The target is glutathione peroxidase.

Target sequence: MKTIYDYTVKDVSGNPVSLEDYKGKVLLIVNTATGCGFTPQYEGLENLYQKYQGEGLEILDFPCNQFGNQAPGSNEEIQQFCQLRYHTTFKTFGKIKVNGEEAAPLYQFLKSQQKGLGKAIKWNFTKFVVDRNGNVVKRFASATPPEKIVDTLIPLLQ

Starting binder: GAYEWLRENYSPEQQEEVIELAQIFRSYLQWQIEQTKDKGIPVDEEFIEKVLKRFVKIQKEYTSEEIIEGLIRFIKRRYLGEQ

Folding the sequences together gives this model.
Amino acid sequence: MKTIYDYTVKDVSGNPVSLEDYKGKVLLIVNTATGCGFTPQYEGLENLYQKYQGEGLEILDFPCNQFGNQAPGSNEEIQQFCQLRYHTTFKTFGKIKVNGEEAAPLYQFLKSQQKGLGKAIKWNFTKFVVDRNGNVVKRFASATPPEKIVDTLIPLLQ
Amino acid sequence: GAYEWLRENYSPEQQEEVIELAQIFRSYLQWQIEQTKDKGIPVDEEFIEKVLKRFVKIQKEYTSEEIIEGLIRFIKRRYLGEQ
Repeated sequence: MKTIYDYTVKDVSGNPVSLEDYKGKVLLIVNTATGCGFTPQYEGLENLYQKYQGEGLEILDFPCNQFGNQAPGSNEEIQQFCQLRYHTTFKTFGKIKVNGEEAAPLYQFLKSQQKGLGKAIKWNFTKFVVDRNGNVVKRFASATPPEKIVDTLIPLLQ
Repeated sequence: GAYEWLRENYSPEQQEEVIELAQIFRSYLQWQIEQTKDKGIPVDEEFIEKVLKRFVKIQKEYTSEEIIEGLIRFIKRRYLGEQ
């Protein structure tokens, strides 16, 4: 049975990162964009990370340019924007594709694990929560602010 | 009332999907208005509902991604002078 630990992604520098490295953590996986109307959510994500990282929360930030071309620039420029503008301390990865034939295998998997609202990622700041065993627990829509995810996180962090 | 066409013609799952599209479209409009000042792009709920209703009914066979792309293209053509 597949979990998110079967997948590898690329960091900002293009180096492979196996998601098995996050085994035992509760994960919040988000596709993001630096030029989106939802960018204030970076603050909410950082607030969650600061509050819950000591209890085993990791936030995996995947910039994506597929929605309105709102994530332009290099991986390094995006990382600098997040760190300087929103003071994020969670991990930002290299840009990723989440829909279409070139969608990253991780995102093909994430979409396959949740149903009800259609499988395609609809916009920037779509969220997936993953338990400590690598199983996808829940998907949250782009408009859902990060603080609304807390009730899902708390039981998983115990 | 607002979105009655949606309640009358679509399943609960389809209704949730269309509501999400409305939220995305509103976010895009708010952002685009900030980028382009004084182009007359509406952002009120009546405008959002009207445009979304047309796209959902006409493009029923399209994915949500394709509908969103169509909404963006419509705004660019109608208000921003693009082809």

All structures and outcomes here are computed rather than measured, so every statement about binding is a prediction drawn from a modelled interface.

## Variant 1: I24L+I68Q

The interface of I24L+I68Q is predicted to be worse than that of the starting binder, our initial working design. Both isoleucines, on binder helices 2 and 4, originally rest against the target's K122 and W123, but the variant cannot be placed reliably. Either reshaping one hydrophobic side chain or making the other polar could be responsible.

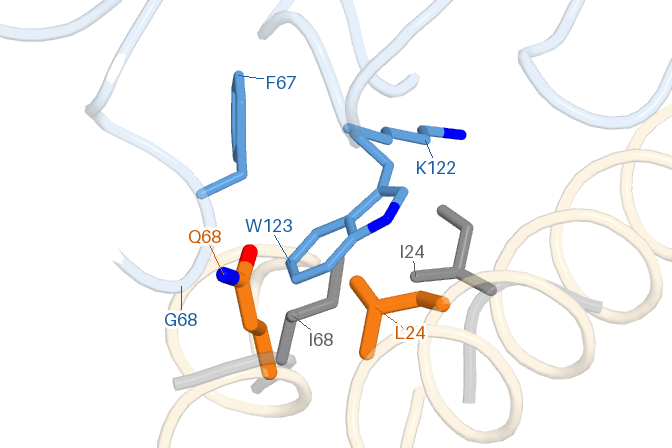
I24L+I68Q near target F67, G68, K122 and W123, with old side chains gray, new ones orange and target residues blue. Dashes in these pictures mark polar contacts in a single prediction; the description keeps to bonds found in a majority of the models.

## Variant 2: Q14I+S27V

Q14I+S27V is predicted to improve binding, and both mutations enter the working design. Binder position 14 makes no lasting contact either way. On helix 2, S27 touches the target's F38, while V27 also reaches G37. A small hydrophobic group plausibly suits that surface, although the mutations are not tested separately. Binder S64 also gains a hydrogen bond to the target's K122 backbone.

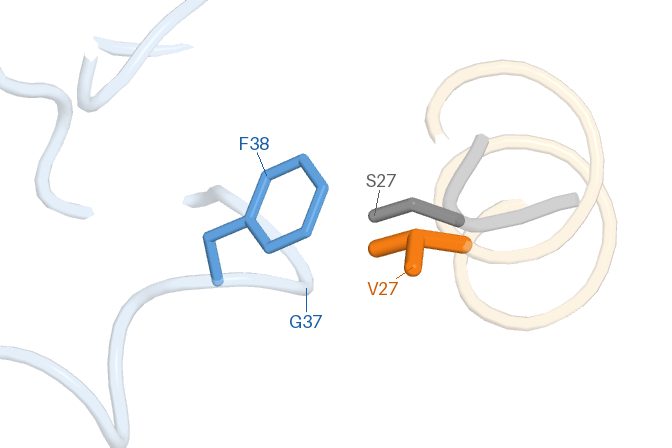
S27V beside target G37 and F38.

## Variant 3: W31H

With W31H, predicted binding is essentially unaffected, and W31 stays. Histidine keeps tryptophan's hydrogen bond to the target's G35 backbone, and its packing moves from target G35 and G37 to C36 and G37. Both rings carry an NH donor, which may matter more than their size.

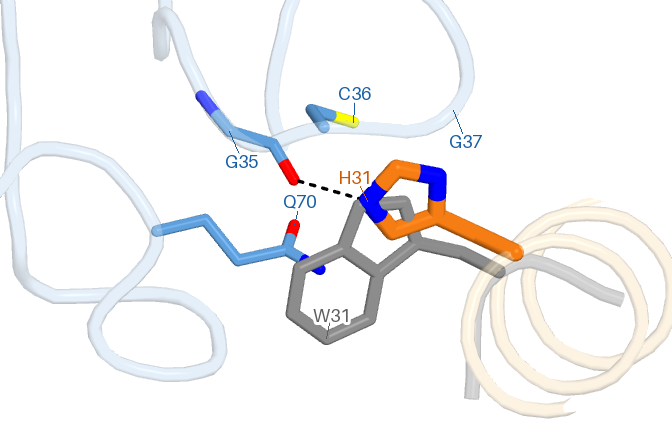
W31H with target G35, C36, G37 and Q70.

## Variant 4: V27I

The modelled interface of V27I is far worse than the working design's. Valine fits against the target's G37 and F38, whereas isoleucine leaves no dependable binding arrangement. The difference is a single carbon, suggesting little spare room here.

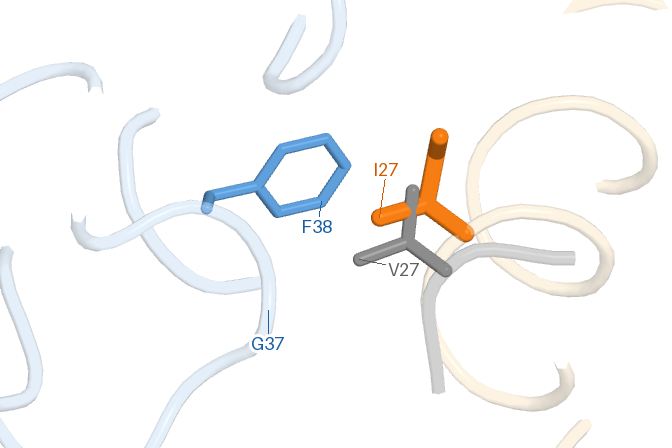
V27I next to target G37 and F38.

## Variant 5: I24V

I24V is expected to impair binding severely. I24 lies against the target's K122 and W123, and with valine the binder's position becomes uncertain. The shorter side chain may leave a gap against the lysine's hydrocarbon stem and the tryptophan ring.

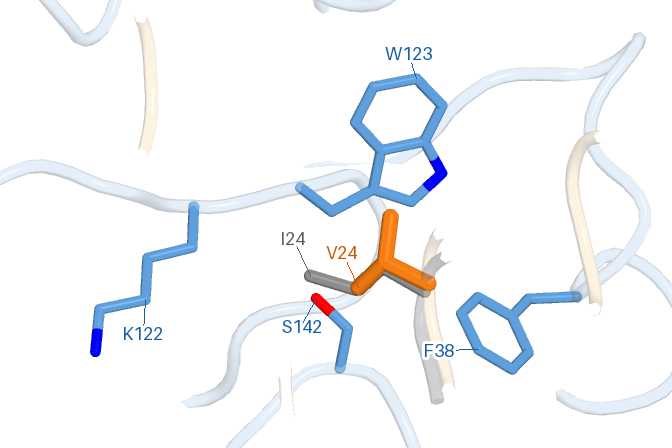
I24V among target F38, K122, W123 and S142.

## Variant 6: E17Y+V27P

With E17Y+V27P, predicted binding suffers greatly. In the working design, E17 on helix 2 forms a salt bridge with the target's K122, and V27 meets target G37 and F38. The variant has no reliable placement. Tyrosine removes a charge and proline tends to disrupt helices, but their effects cannot be separated.

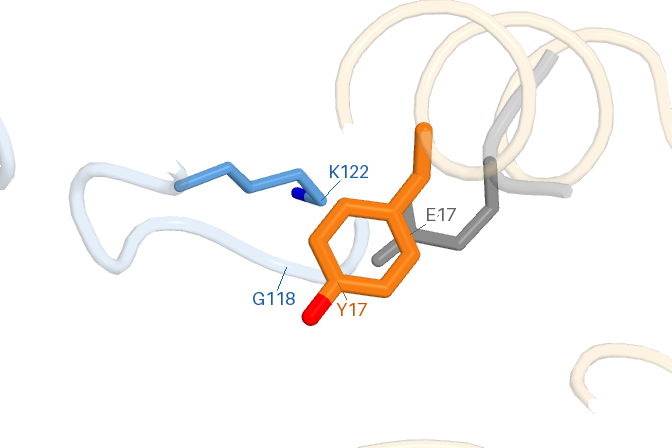
E17Y near target G118 and K122, with the variant overlaid on the earlier design's pose.

## Variant 7: E20R

The interface of E20R is predicted to be far worse than the working design's. E20, on helix 2, sits against the target's K122 and A141; with arginine, no convincing complex emerges. A longer, positive side chain could both crowd this site and repel the lysine.

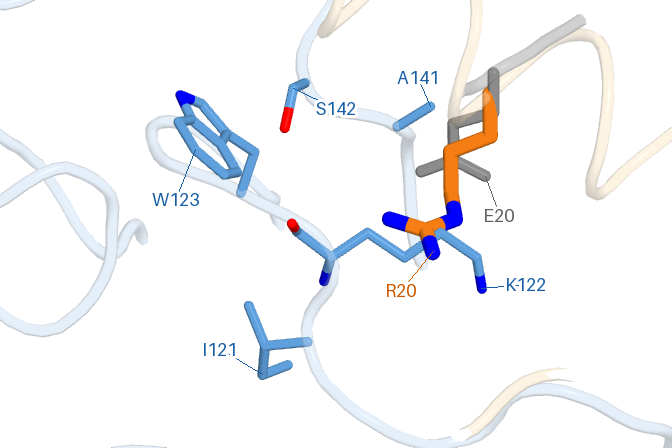
E20R near target K122, W123 and A141, with the variant overlaid on the earlier design's pose.

## Variant 8: E65M

E65M is predicted to improve binding greatly and joins the working design. E65, on helix 4, touches the target's W123, yet methionine makes no persistent contact. Instead, the binder shifts: its L21 meets target K122, its I24 meets S142, and its F55 meets W123. A few contacts go, including binder S64's hydrogen bond. Removing a charge beside the tryptophan may permit better seating, though the contacts do not establish the cause.

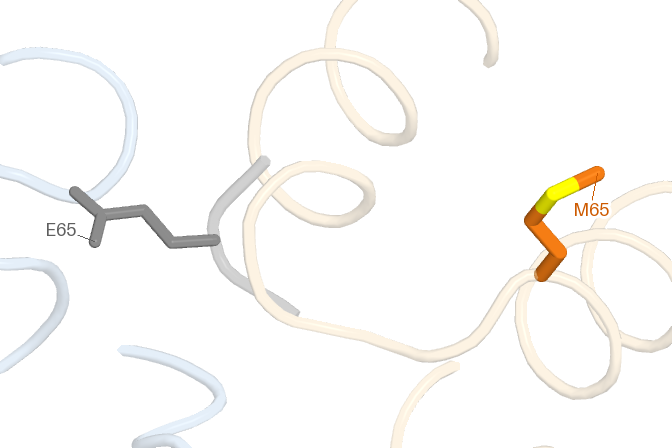
E65M with the old binder overlaid on the new pose, and no target residue close enough to draw.

## Variant 9: E20D

With E20D, predicted binding suffers. In the current arrangement, E20 forms a salt bridge with the target's K122 and touches A141. Aspartate still touches the lysine but loses both the bridge and the alanine contact. It has the same charge, so its shorter reach is the likely problem.

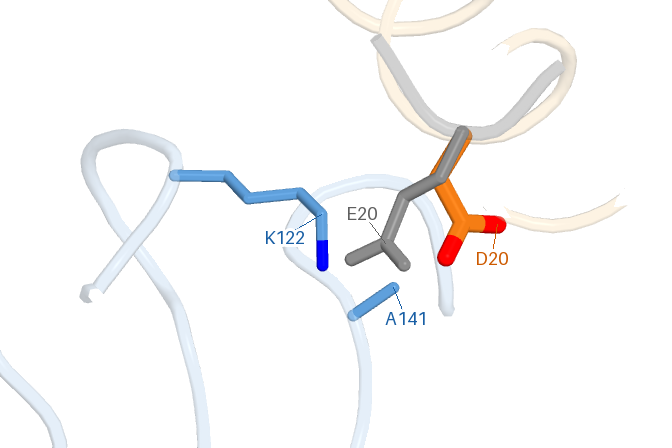
E20D beside target K122 and A141.

## Variant 10: L21Q

The modelled interface of L21Q is about as good as the working design's, so L21 remains. Leucine, on helix 2, leans on the target's K122, which glutamine only grazes. New contacts elsewhere, such as binder Q59 against target W123, may compensate.

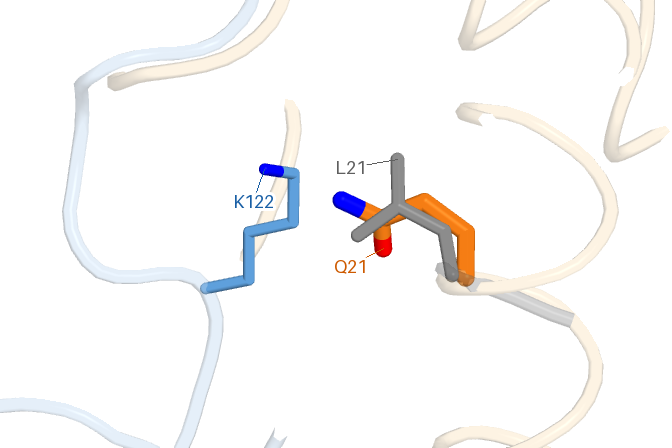
L21Q next to target K122.

## Variant 11: L21E

L21E is expected to make little difference to binding and is not kept. Glutamate also only brushes the target's K122 despite their opposite charges, and binder E20 loses its salt bridge. With two polar replacements tolerated, leucine's contact appears dispensable.

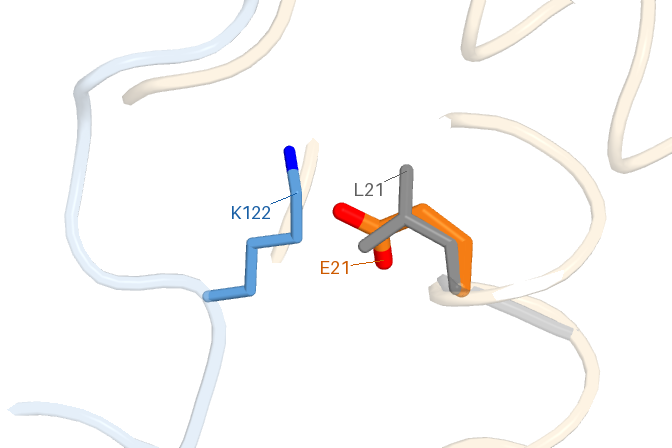
L21E next to target K122.

## Variant 12: Y28E

With Y28E, predicted binding improves, and the mutation is carried forward. Y28, on helix 2, lies against the target's W123. Glutamate preserves that contact and adds a hydrogen bond to target Q70, whose amide can donate to a carboxylate. That bond plausibly explains the gain, and an aromatic ring seems unnecessary here.

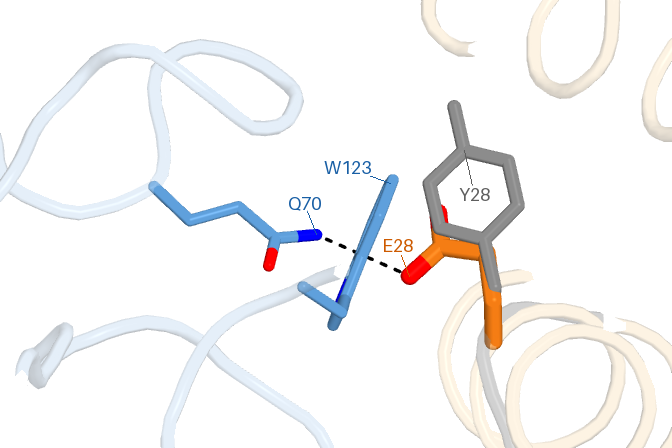
Y28E with target Q70 and W123.

## Variant 13: E13D

The interface of E13D is predicted to match the working design's, and E13 stays. Either acid touches the target's L117 from early in helix 2. With no charged partner to reach, length seems to matter little.

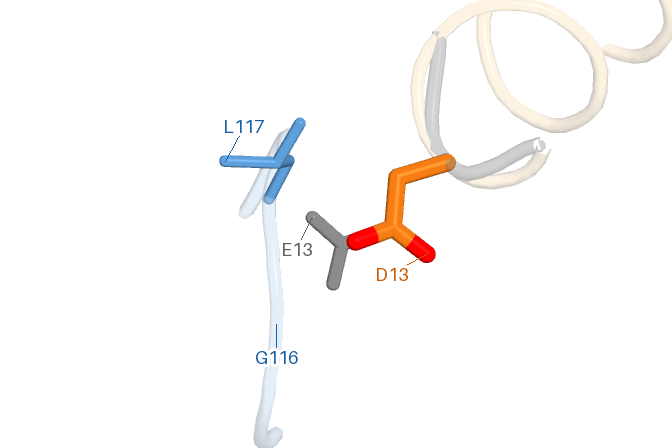
E13D near target G116 and L117.

## Variant 14: E17Q

E17Q is expected to leave binding much as it is and is set aside. Glutamine keeps the contact with the target's L117 and replaces the salt bridge to K122 with a hydrogen bond. A neutral polar partner apparently serves this lysine equally well.

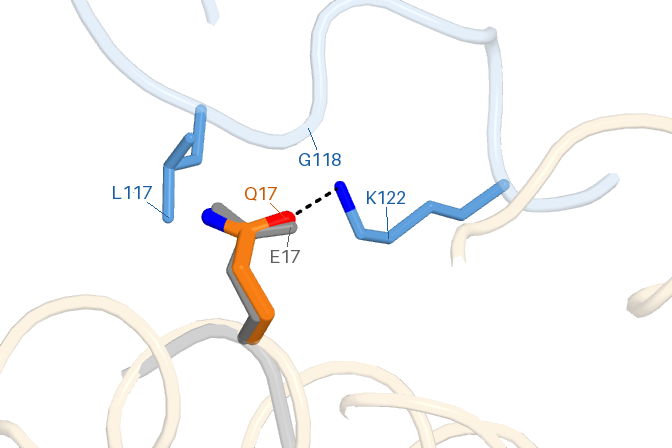
E17Q with target L117, G118 and K122.

## Variant 15: W31Y

With W31Y, predicted binding hardly changes, so tryptophan remains. Tyrosine reproduces both the packing against the target's G35, C36 and G37 and the hydrogen bond to the G35 backbone. Like histidine, it offers a flat ring with a donor, which suits the exposed backbone of a glycine-rich loop.

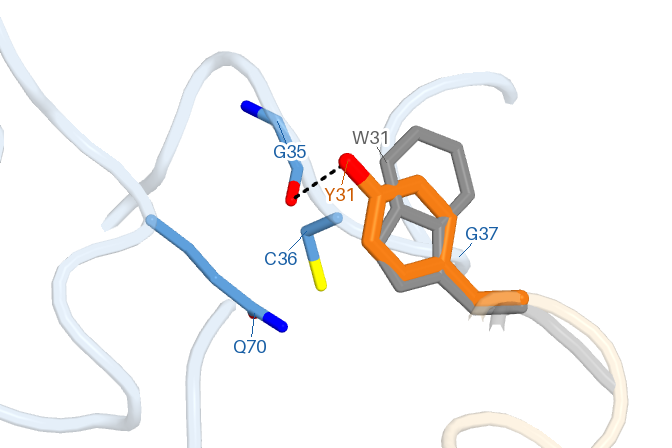
W31Y with target G35, C36, G37 and Q70.

## Variant 16: E20Q

The modelled interface of E20Q is on a par with the working design's, and E20 is retained. Glutamine loses the salt bridge but still touches the target's K122 and A141, while binder I24 gains contact with target F38. Taken with aspartate and arginine, this suggests that glutamate's length matters more than its negative charge.

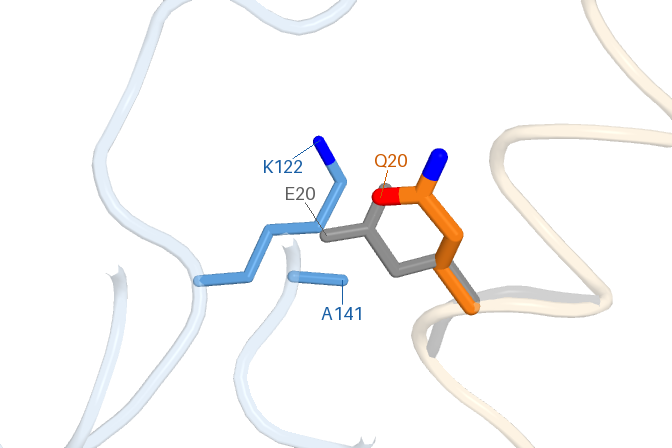
E20Q beside target K122 and A141.

## Variant 17: Y62E

Y62E is predicted to make no real difference to binding and is not adopted. Y62, on helix 3, rests on the target's N99 and G100. Glutamate touches target N99 and A120, hydrogen-bonds to the G100 backbone and forms a salt bridge with K111. These additions may merely offset the lost ring and the cost of stripping water from a charge.

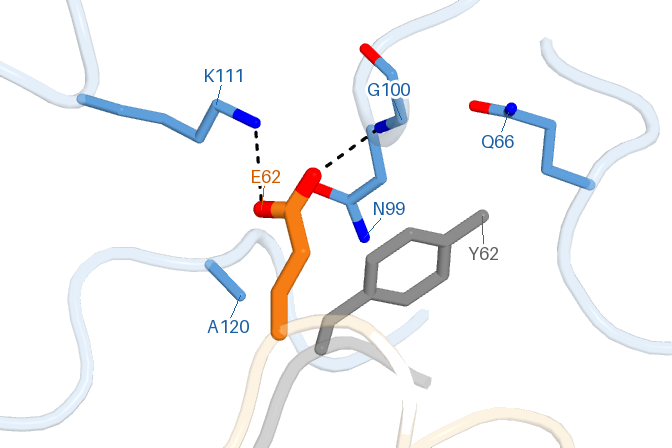
Y62E among target Q66, N99, G100, K111 and A120.

## Variant 18: E28H+W31L

With E28H+W31L, predicted binding suffers, and neither mutation is kept. H28 still touches the target's W123 but loses the hydrogen bond to Q70. L31 still meets target C36 and G37 but cannot donate to the G35 backbone. Either lost bond, or both, could account for the decline.

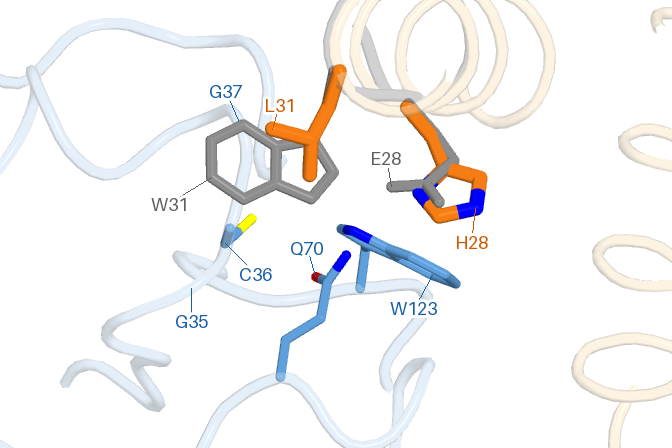
E28H+W31L with target G35, C36, G37, Q70 and W123.

## The final design

The best design carries Q14I+S27V+Y28E+E65M and is predicted to bind far better than the starting binder, with a confidently modelled interface.

Final binder: GAYEWLRENYSPEIQEEVIELAQIFRVELQWQIEQTKDKGIPVDEEFIEKVLKRFVKIQKEYTSMEIIEGLIRFIKRRYLGEQ

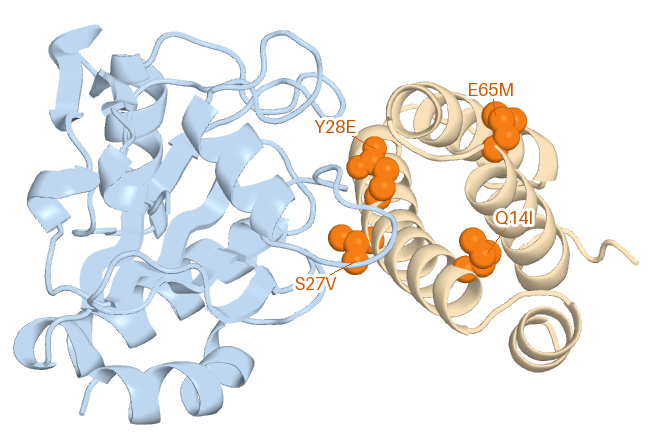
The whole final complex, with the target pale blue, the binder pale orange and side chains that differ from the start as orange spheres.

## What the target wants

The predictions favor a binder that surrounds the target's K122 and W123 and extends across its G35 to F38 stretch. Helix 2 carries most of this interface. Binder position 24 favors isoleucine against K122 and W123, and position 27 a compact valine against G37 and F38. Position 20 favors glutamate or glutamine, long enough to span target K122 and A141. Position 28 favors glutamate within reach of target Q70, and position 31 a ring that can donate a hydrogen bond to the target's G35 backbone.

On helix 3, binder F55 and I58 cover the target's W123, and Q59 bonds to its K122 backbone, though none of these three is varied. Methionine is favored over glutamate at binder position 65, apparently through an indirect effect on seating. Binder positions 13, 17, 21 and 62 tolerate the polar replacements tried singly.

The predictions argue against shortening binder residue 20 or 24, enlarging 27 to isoleucine, placing arginine at 20, or giving up the hydrogen bonds at 28 and 31 together.